The target is a YfcL family protein from Pistricoccus aurantiacus, or possibly one domain of it, and the binder is a nanobody.

Target sequence: MSHPQRCEPIIRHVKISFQDTGDHDTMTDPLADRAAAIHEALRHMENHADEDQLFALGYLIPQVPLVMEMAEYEPENVEPEDFDALFAEWLEGTFAEDAMSPQDRGQILMLWLEACQLADAA

Starting nanobody: QVQLVESGGGVVQTGDSLMLSCTVSGHTPSIRVAGWFRQTPRKQREFVAAIYSGTGRTIYGNSVKGRFTVSRDNAKNMVYLRMNSLKPEDTAVYFCAVPSKLTLLPEKEELYDYWGQGTQVTVSS

A model of the two together, with the target as the first chain:
């Protein structure tokens, strides 16, 4: 996965090391890691986008960090796929609030699924 | 201003069914989940069920799983709790609630910002 060009993630990782045993616990955040991968995929898609895709990508890209800022979860009790589900809940509600046209909803959802597939391949 | 009003409570017999309704009104641009909680006089509030408005995903507390069904009607801004096979231990004041933030922790009452006044359900032996 190529590195994204954006501000630092709002999610932290904690690494703990122990002497003499060689063991260490690393605090991981599967939700944040998935979000970062999808955000990078979306930015990659934006760099290669046709003009008719720019609205939909511009709609999606800023919402990834917003969802992560809004989300309430426990990092030890989540899987990467939980981000995809959470974002889907957010999108469906946002489409309704914005009275989004069926055509725009379709384009946005298609690009979202493409980003998820790109993030899966990384 | 978000307002929630529960209805449908009452006195029923063990084994009966009952349906509670919750009307959610006011401006709700960020609300993505609604929850049902219940309270007895001697215990902390207990999570009953939750439903996500976007996808319709549902979550149930262990004590009601298989007996209760949460559902929604987004066009009417209504959330429902159908309670089957009622037991005396289901006797409580039932509340609907919504958070202001998106959550993967719908069972945590402290994340809910808007609460109804509650409706009494009493299940007789």
């Amino acid at each position: 996965m190529s590195h994204p060009q954006r501000c630092e993630p709002i999610i932290r990782h904690v690494k703990i090391s122990f002497q003499d045993t060689g063991d260490h616990d690393t605090m991981t955040d599967p939700l944040a890691d998935r979000a970062a991968a999808i955000h990078e995929a979306l930015r990659h898609m934006e760099n290669h986008a046709d003009e008719d895709q720019l609205f939909a990508l511009g709609y999606l890209i800023p919402q990834v960090p917003l969802v992560m800022e809004m989300a309430e979860y426990e990092p030890e009790n989540v899987e990467p796929e939980d981000f995809d589900a959470l974002f889907a809940e957010w999108l469906e509600g946002t489409f309704a609030e914005d009275a989004m046209s069926p055509q725009d909803r379709g384009q946005i959802l298609m690009l979202w699924l493409e980003a998820c597939q790109l993030a899966d391949a990384a | 201003q978000v307002q929630l009003v529960e209805s449908g409570g009452g006195v029923v017999q063990t084994g009966d069914s009952l349906m509670l309704s919750c009307t959610v009104s006011g401006h709700t641009p960020s609300i993505r989940v609604a929850g049902w909680f219940r309270q007895t006089p001697r215990k902390q509030r207990e999570f009953v069920a939750a439903i996500y408005s976007g996808t319709g995903r549902t979550i149930y507390g262990n004590s009601v799983k298989g007996r209760f069904t949460v559902s929604r009607d987004n066009a009417k801004n209504m959330v429902y709790l159908r309670m089957n096979s009622l037991k005396p231990e289901d006797t409580a004041v039932y509340f609907c609630a919504v958070p202001s933030k998106l959550t993967l922790l719908p069972e945590k009452e402290e994340l809910y910002d808007y609460w109804g006044q509650g409706t009494q359900v009493t299940v007789s032996s």

The site combines a helical stretch of the target from Asp82 to Glu97, the helical residues Leu31, Val67, Glu69 and Met70, and a loop that includes Glu72, Tyr73 and Glu74. It is acidic, with hydrophobic side chains among the carboxylates. Numbering is sequential along each chain and follows no antibody scheme.

All structures and binding effects here are computed predictions, not measurements. Each round starts from the best design so far, called the parent sequence.

## Round 1: R32K and G54T

Relative to the parent sequence, R32K with G54T is predicted to make the interaction with the target much weaker. In the parent, CDR1 Arg32 forms a salt bridge with target Glu97, hydrogen-bonds to Thr94 and the backbone of Glu89 and Trp90, and lies against Trp90 and Gly93. In CDR2, the Gly54 backbone hydrogen-bonds to target Glu89. The variant has no reliable pose, so neither replacement can be singled out, and both are dropped.

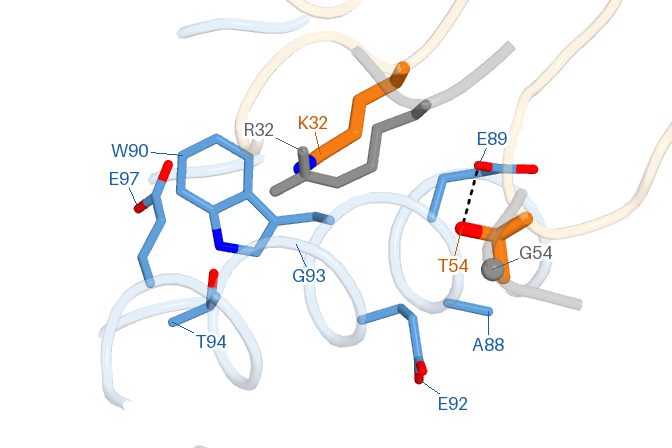
R32K and G54T near target Glu89, Trp90 and Glu97, with old side chains in gray, new ones in orange and target residues in blue. Throughout, dashed lines are the polar contacts of just the one model drawn; the text goes by what most predictions agree on, which may be fewer bonds.

## Round 2: G54I and L105D

Predicted affinity with G54I and L105D declines sharply, and the parent stays. No dependable complex emerges. A branched side chain may crowd the spot where binder Gly54 approaches target Glu89. In CDR3, Leu105 rests on target Tyr73 and Glu74, so aspartate would trade a hydrophobic contact for a negative charge beside an acid. Either could be responsible.

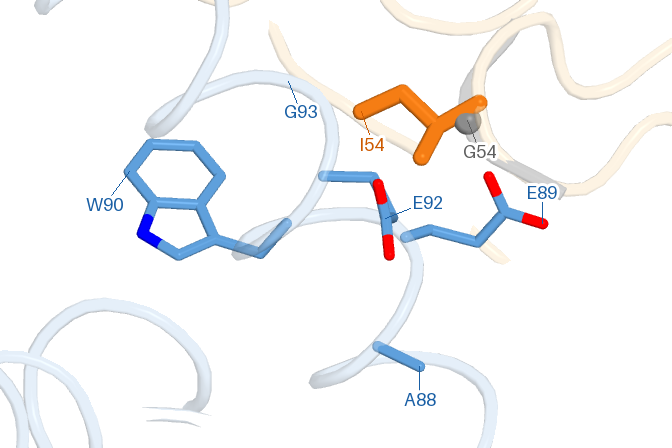
G54I near target Glu89 and Gly93, with the variant laid onto the earlier design's pose.

## Round 3: T55Y

Introduced into this binder, T55Y is a predicted setback for binding and is not kept. Thr55 in CDR2 sits against target Glu89 and hydrogen-bonds to it through both backbone and side chain. The tyrosine variant cannot be placed with confidence. Tyrosine also has a hydroxyl, but probably holds it too far out to reproduce threonine's short reach to Glu89.

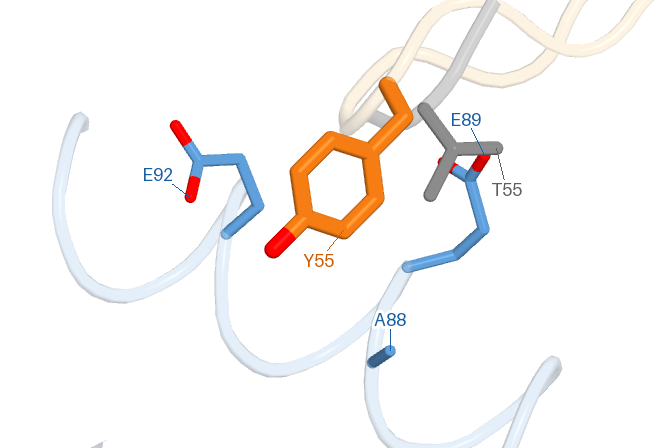
T55Y beside target Ala88, Glu89 and Glu92.

## Round 4: S30G and K108R

Together, S30G and K108R make the predicted interaction stronger, and both enter the parent sequence. Ser30 in CDR1 only grazes target Glu97, whereas Gly30 hydrogen-bonds to it through the backbone, perhaps helped by glycine's flexibility. In CDR3, Arg108 preserves the salt bridge that lysine makes with target Glu74. The gain belongs to the pair, since neither is tested alone.

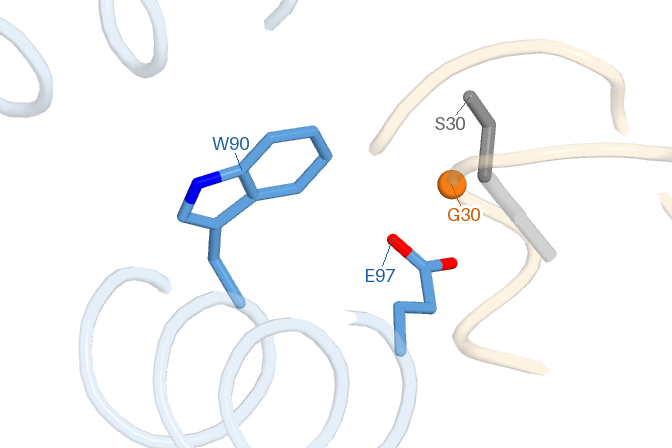
S30G near target Trp90 and Glu97.

## Round 5: R32K

With R32K alone, computed affinity falls far below that of the parent, which is retained. The model no longer settles on a pose. Lysine preserves the positive charge, so charge is evidently not enough here. Arginine's flat guanidinium group can donate hydrogen bonds in several directions, which probably lets it join target Thr94, Glu97 and the helix backbone while lying against Trp90.

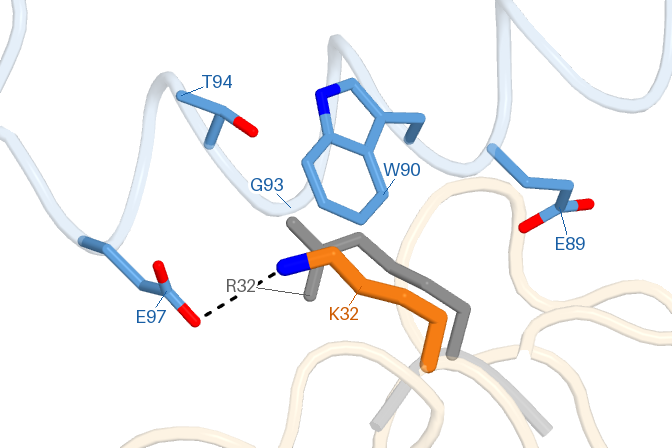
R32K among target Glu89, Trp90, Thr94 and Glu97.

## Round 6: R32K and L102Y

In this binder, R32K plus L102Y is a major setback for predicted binding, and both are discarded. Leu102 in CDR3 nestles against target Met70, Leu86 and Trp90 and forms a backbone-to-backbone hydrogen bond with Glu72. Tyrosine might be too large or polar for that patch, but the variant's placement is uncertain and R32K could account for the result by itself.

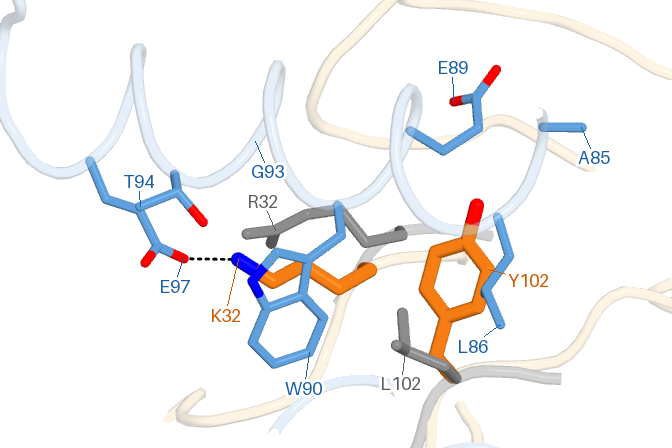
L102Y and R32K near target Leu86, Trp90 and Glu97.

## Round 7: S100L

Compared with the parent sequence, S100L is expected to strengthen the interaction, and it is carried forward. The contacts do not explain why. Both serine and leucine at this CDR3 position merely brush target Met70, and binder Arg32 even loses its packing against target Glu89. Leucine may support the loop's own shape, though that is conjecture.

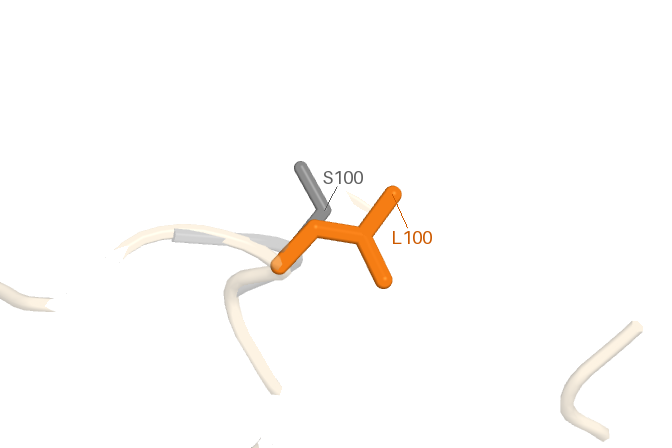
S100L, with the old binder laid onto the new pose and no target residue close enough to be drawn.

## Round 8: R32K and T55Y

Modelled affinity for R32K with T55Y shows a steep decline, leaving the parent in place. Lys32 keeps the salt bridge to target Glu97 and the contact with Trp90, but lacks arginine's hydrogen bonds to Thr94 and the helix backbone. This supports the idea that those bonds matter.

Tyr55 retains the backbone bond to target Glu89, while its side chain turns to Ala88 and Glu92, hydrogen-bonding to the latter. The backbones of binder Gly56 and Arg57 gain bonds to target Glu89, and binder Leu111 comes off target Glu72. The new contacts apparently do not make up for the lost ones.

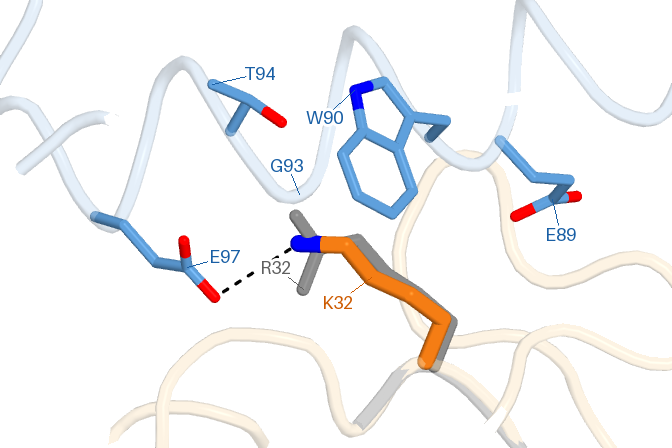
R32K beside target Trp90, Thr94 and Glu97.

## Round 9: R32K and L102Y

Introduced into the parent that now carries Leu100, R32K and L102Y are again a large predicted setback and are dropped. Here the parent's Leu102 pairs its backbone with target Met70 and Glu72 and contacts Leu86 and Trp90. The variant yields no trustworthy pose, and the effect of tyrosine remains entangled with the loss of binder Arg32.

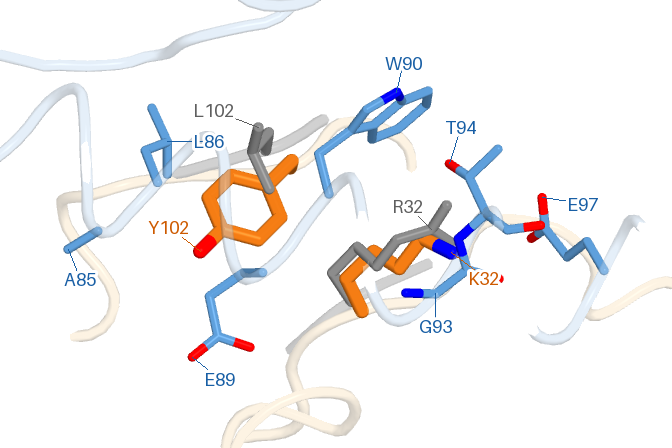
L102Y and R32K near target Leu86, Trp90 and Glu97, with the variant laid onto the earlier design's pose.

## Round 10: K101R and L102Y

Relative to the parent sequence, K101R with L102Y makes the modelled interaction far weaker, and neither is kept. Lys101 in CDR3 lies against target Glu72 in the parent, while the variant's binding mode is unresolved. Binder Arg32 is intact this time, which casts more suspicion on placing tyrosine against target Leu86 and Trp90. This round alone cannot exclude K101R as the cause.

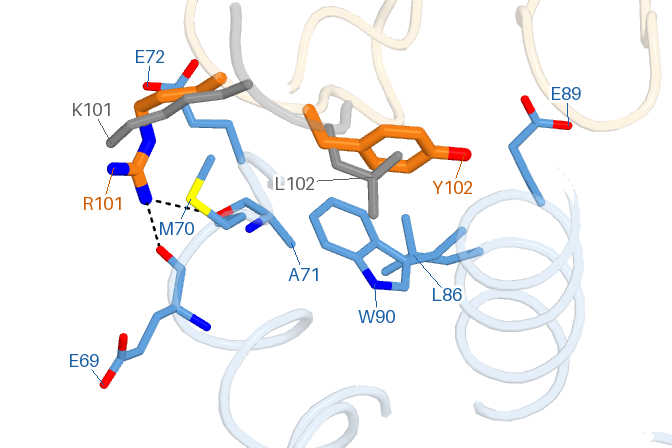
L102Y and K101R near target Met70, Glu72, Leu86 and Trp90.

## Round 11: R57Y

Predicted affinity drops heavily with R57Y, so the parent stands. Arg57 in CDR2 makes only marginal contact with target Glu89, yet the tyrosine variant has no well-defined pose. Direct contacts do not account for so large an effect. Arginine may supply longer-range attraction to the acidic surface or help shape CDR2.

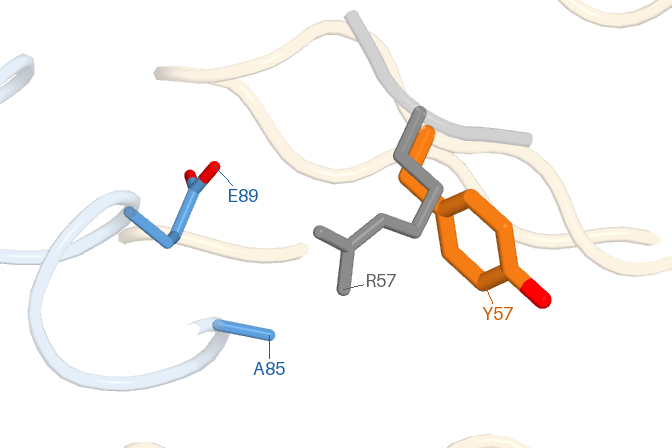
R57Y near target Ala85 and Glu89.

## Round 12: G30S and L111K

Added to this binder, G30S and L111K set predicted binding back and are not adopted. Ser30 keeps the backbone bond to target Glu97 and adds a side-chain hydrogen bond and packing, so glycine is not required for that backbone bond.

In CDR3, Leu111 rests on target Glu72, but lysine scarcely reaches it despite the opposite charge. Binder Thr103 also loses its hydrogen bond to the target Glu72 backbone. The visible losses point toward L111K, although it is not isolated.

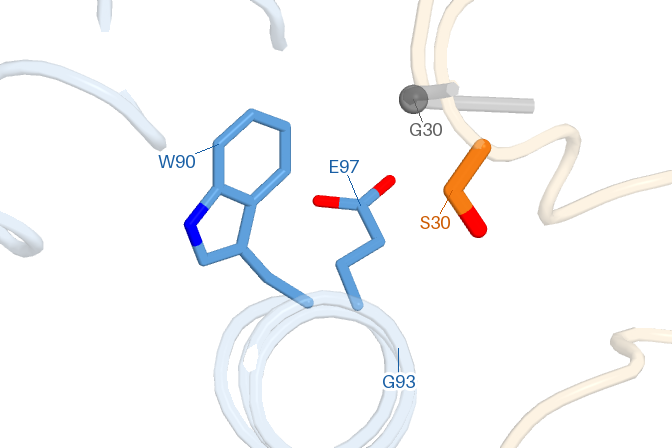
G30S near target Trp90, Gly93 and Glu97.

## Round 13: R32H and E110Y

Against the parent sequence, R32H with E110Y is predicted to weaken the interaction greatly, and both are dropped. The pose shifts, and His32, shorter than arginine and mostly neutral, is left skimming target Glu89 with none of the former network. In CDR3, Glu110 has only a faint contact with target Arg6, while Tyr110 hydrogen-bonds to target Glu74. Binder Lys101 gains a salt bridge to target Glu72, but these additions seem a poor exchange for Arg32.

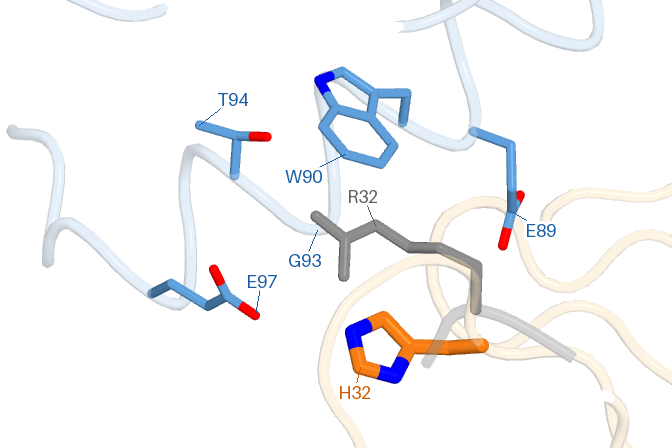
R32H near target Glu89, Trp90 and Glu97.

## Round 14: L100F and L111R

Computed affinity with L100F and L111R is far below the parent's, and neither goes forward. No convincing pose is found. Binder Leu100 is at the fringe of target Met70, so phenylalanine might act by disturbing CDR3 itself. Arg111, like the lysine tried earlier, puts a charged side chain where leucine packs against target Glu72. Their effects cannot be separated.

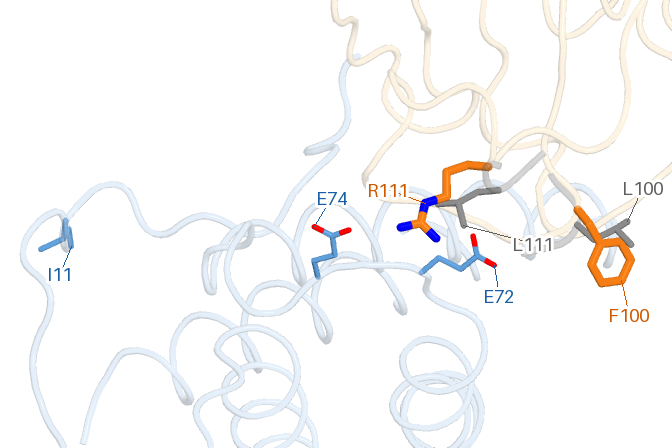
L111R and L100F, with target Ile11, Glu72 and Glu74.

## Round 15: P29V and K101R

Introduced together, P29V and K101R are a large improvement for predicted binding and join the parent sequence. In CDR1, Val29 packs against target Glu97, which proline hardly reaches. Arg101 keeps lysine's contact with target Glu72 and adds a hydrogen bond to the Glu69 backbone, plausibly through its greater reach.

Either replacement may drive the gain. Since Arg101 is compatible with a better design, L102Y becomes the likelier cause of the decline in round 10.

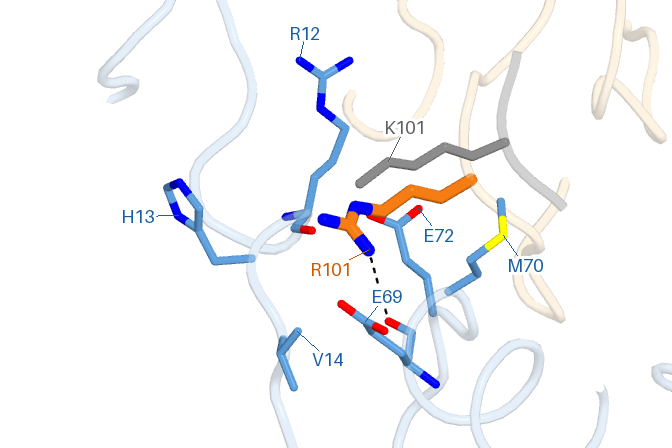
K101R near target Glu69, Met70 and Glu72.

## Round 16: L104Y

Relative to the parent sequence, L104Y makes the expected interaction much weaker and is discarded. Leu104 in CDR3 fits among target Leu31, Tyr73 and Leu86, with its backbone bonded to that of Glu72. Tyr104 contacts only target Leu86, packing against it and hydrogen-bonding to its backbone. The pose moves, and binder Leu102 leaves target Val67 and Met70. The larger ring probably cannot sit in leucine's place without displacing the loop.

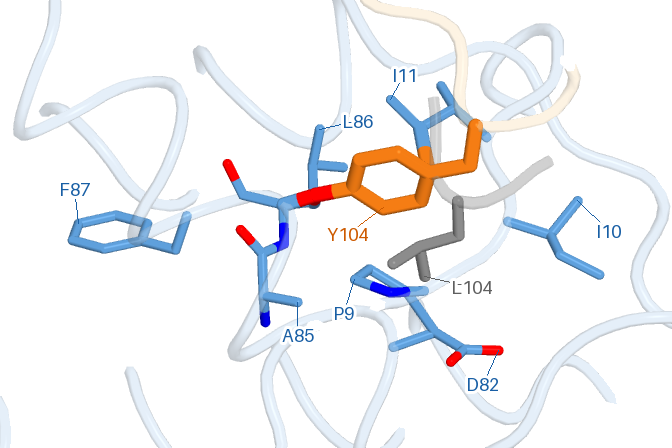
L104Y near target Asp82, Leu86 and Phe87.

## Round 17: L105R and L111W

Predicted affinity for L105R with L111W declines steeply, and the parent is unchanged. Arg105 gives up leucine's packing on target Tyr73 and Glu74 and finds no stable partner, even with that acid nearby. Trp111 keeps the contact with target Glu72 and extends to Ile11.

Elsewhere, binder Arg101 now presses against target Arg12, bringing like charges together. Binder Arg32 loses its bond to the target Glu89 backbone, and binder Leu102 loses target Val67. The disturbance is widespread and cannot be assigned to one replacement.

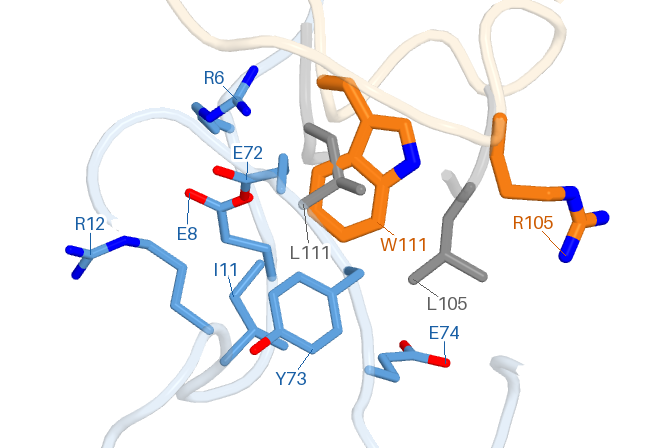
L111W and L105R near target Ile11, Arg12, Glu72, Tyr73 and Glu74.

## Round 18: R32N and L105K

In this binder, R32N with L105K is a severe setback for modelled binding, and both are dropped. Asn32, short and uncharged, loses arginine's network and only grazes target Leu86. Lys105 leaves target Tyr73 and Glu74 for a glancing contact with Asn77. As the pose shifts, binder Thr55 parts from target Ala88, and binder Leu104 loses its backbone bond to target Glu72. Both replacements remove established contacts, so both may contribute.

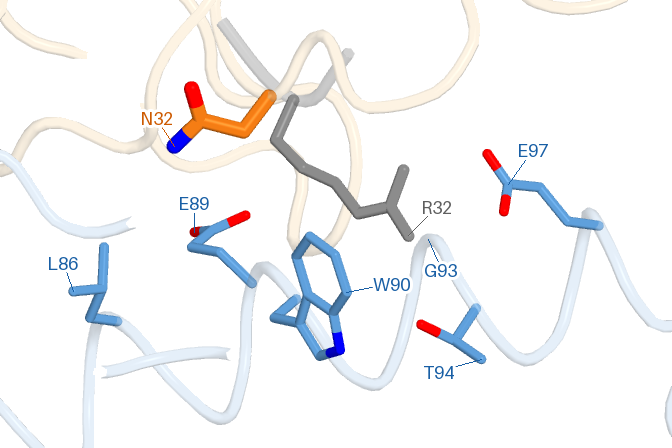
R32N near target Leu86, Trp90 and Glu97.

## The resulting design

The best design is the one from round 15, carrying P29V, S30G, S100L, K101R and K108R. It is predicted to bind far better than the starting nanobody, with a confidently modelled interface.

Final sequence: QVQLVESGGGVVQTGDSLMLSCTVSGHTVGIRVAGWFRQTPRKQREFVAAIYSGTGRTIYGNSVKGRFTVSRDNAKNMVYLRMNSLKPEDTAVYFCAVPLRLTLLPEREELYDYWGQGTQVTVSS

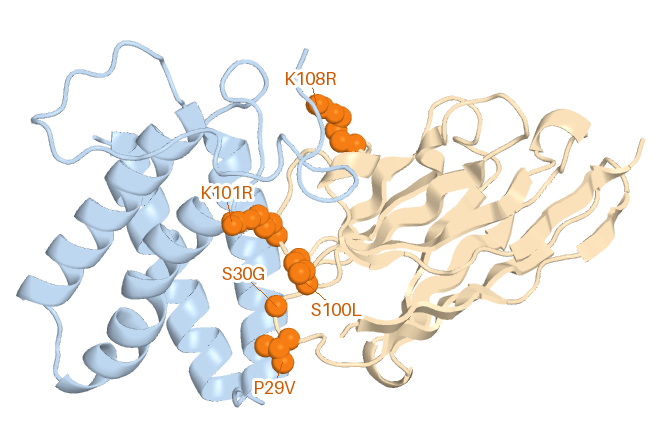
The whole final complex, with the target in pale blue, the binder in pale orange and side chains that differ from the start as orange spheres.

## What this target wants

On the target helix, the predictions favor arginine at binder position 32, linking target Glu97, Thr94, Trp90 and the backbone. Lysine is a poor substitute on its own, and the histidine and asparagine variants also fare badly. Binder Val29 and Gly30 add contacts to target Glu97. Around target Glu89, the models favor keeping binder Gly54 and Thr55 small, alongside an untested Tyr52, and retaining Arg57 despite its slight contact.

In CDR3, the predictions favor leucines at 102 and 104 for the target's hydrophobic patch around Leu86, with their backbones bonded to target Glu72. Binder Leu105 and Leu111 cover the adjoining target loop, and Leu100 helps for reasons the contacts leave open. Arginines suit binder positions 101 and 108, facing the target's Glu69 backbone and Glu74 side chain, though each arrives with a second replacement.

The predictions argue against tyrosine at binder positions 55, 57 and 104, and probably 102. They also discourage bulk at 54 and charge at 105 or 111, on evidence from paired replacements only. Acidic as the site is, the models favor positive charge where it has a well-placed partner, and hydrophobic packing where the leucines already fit.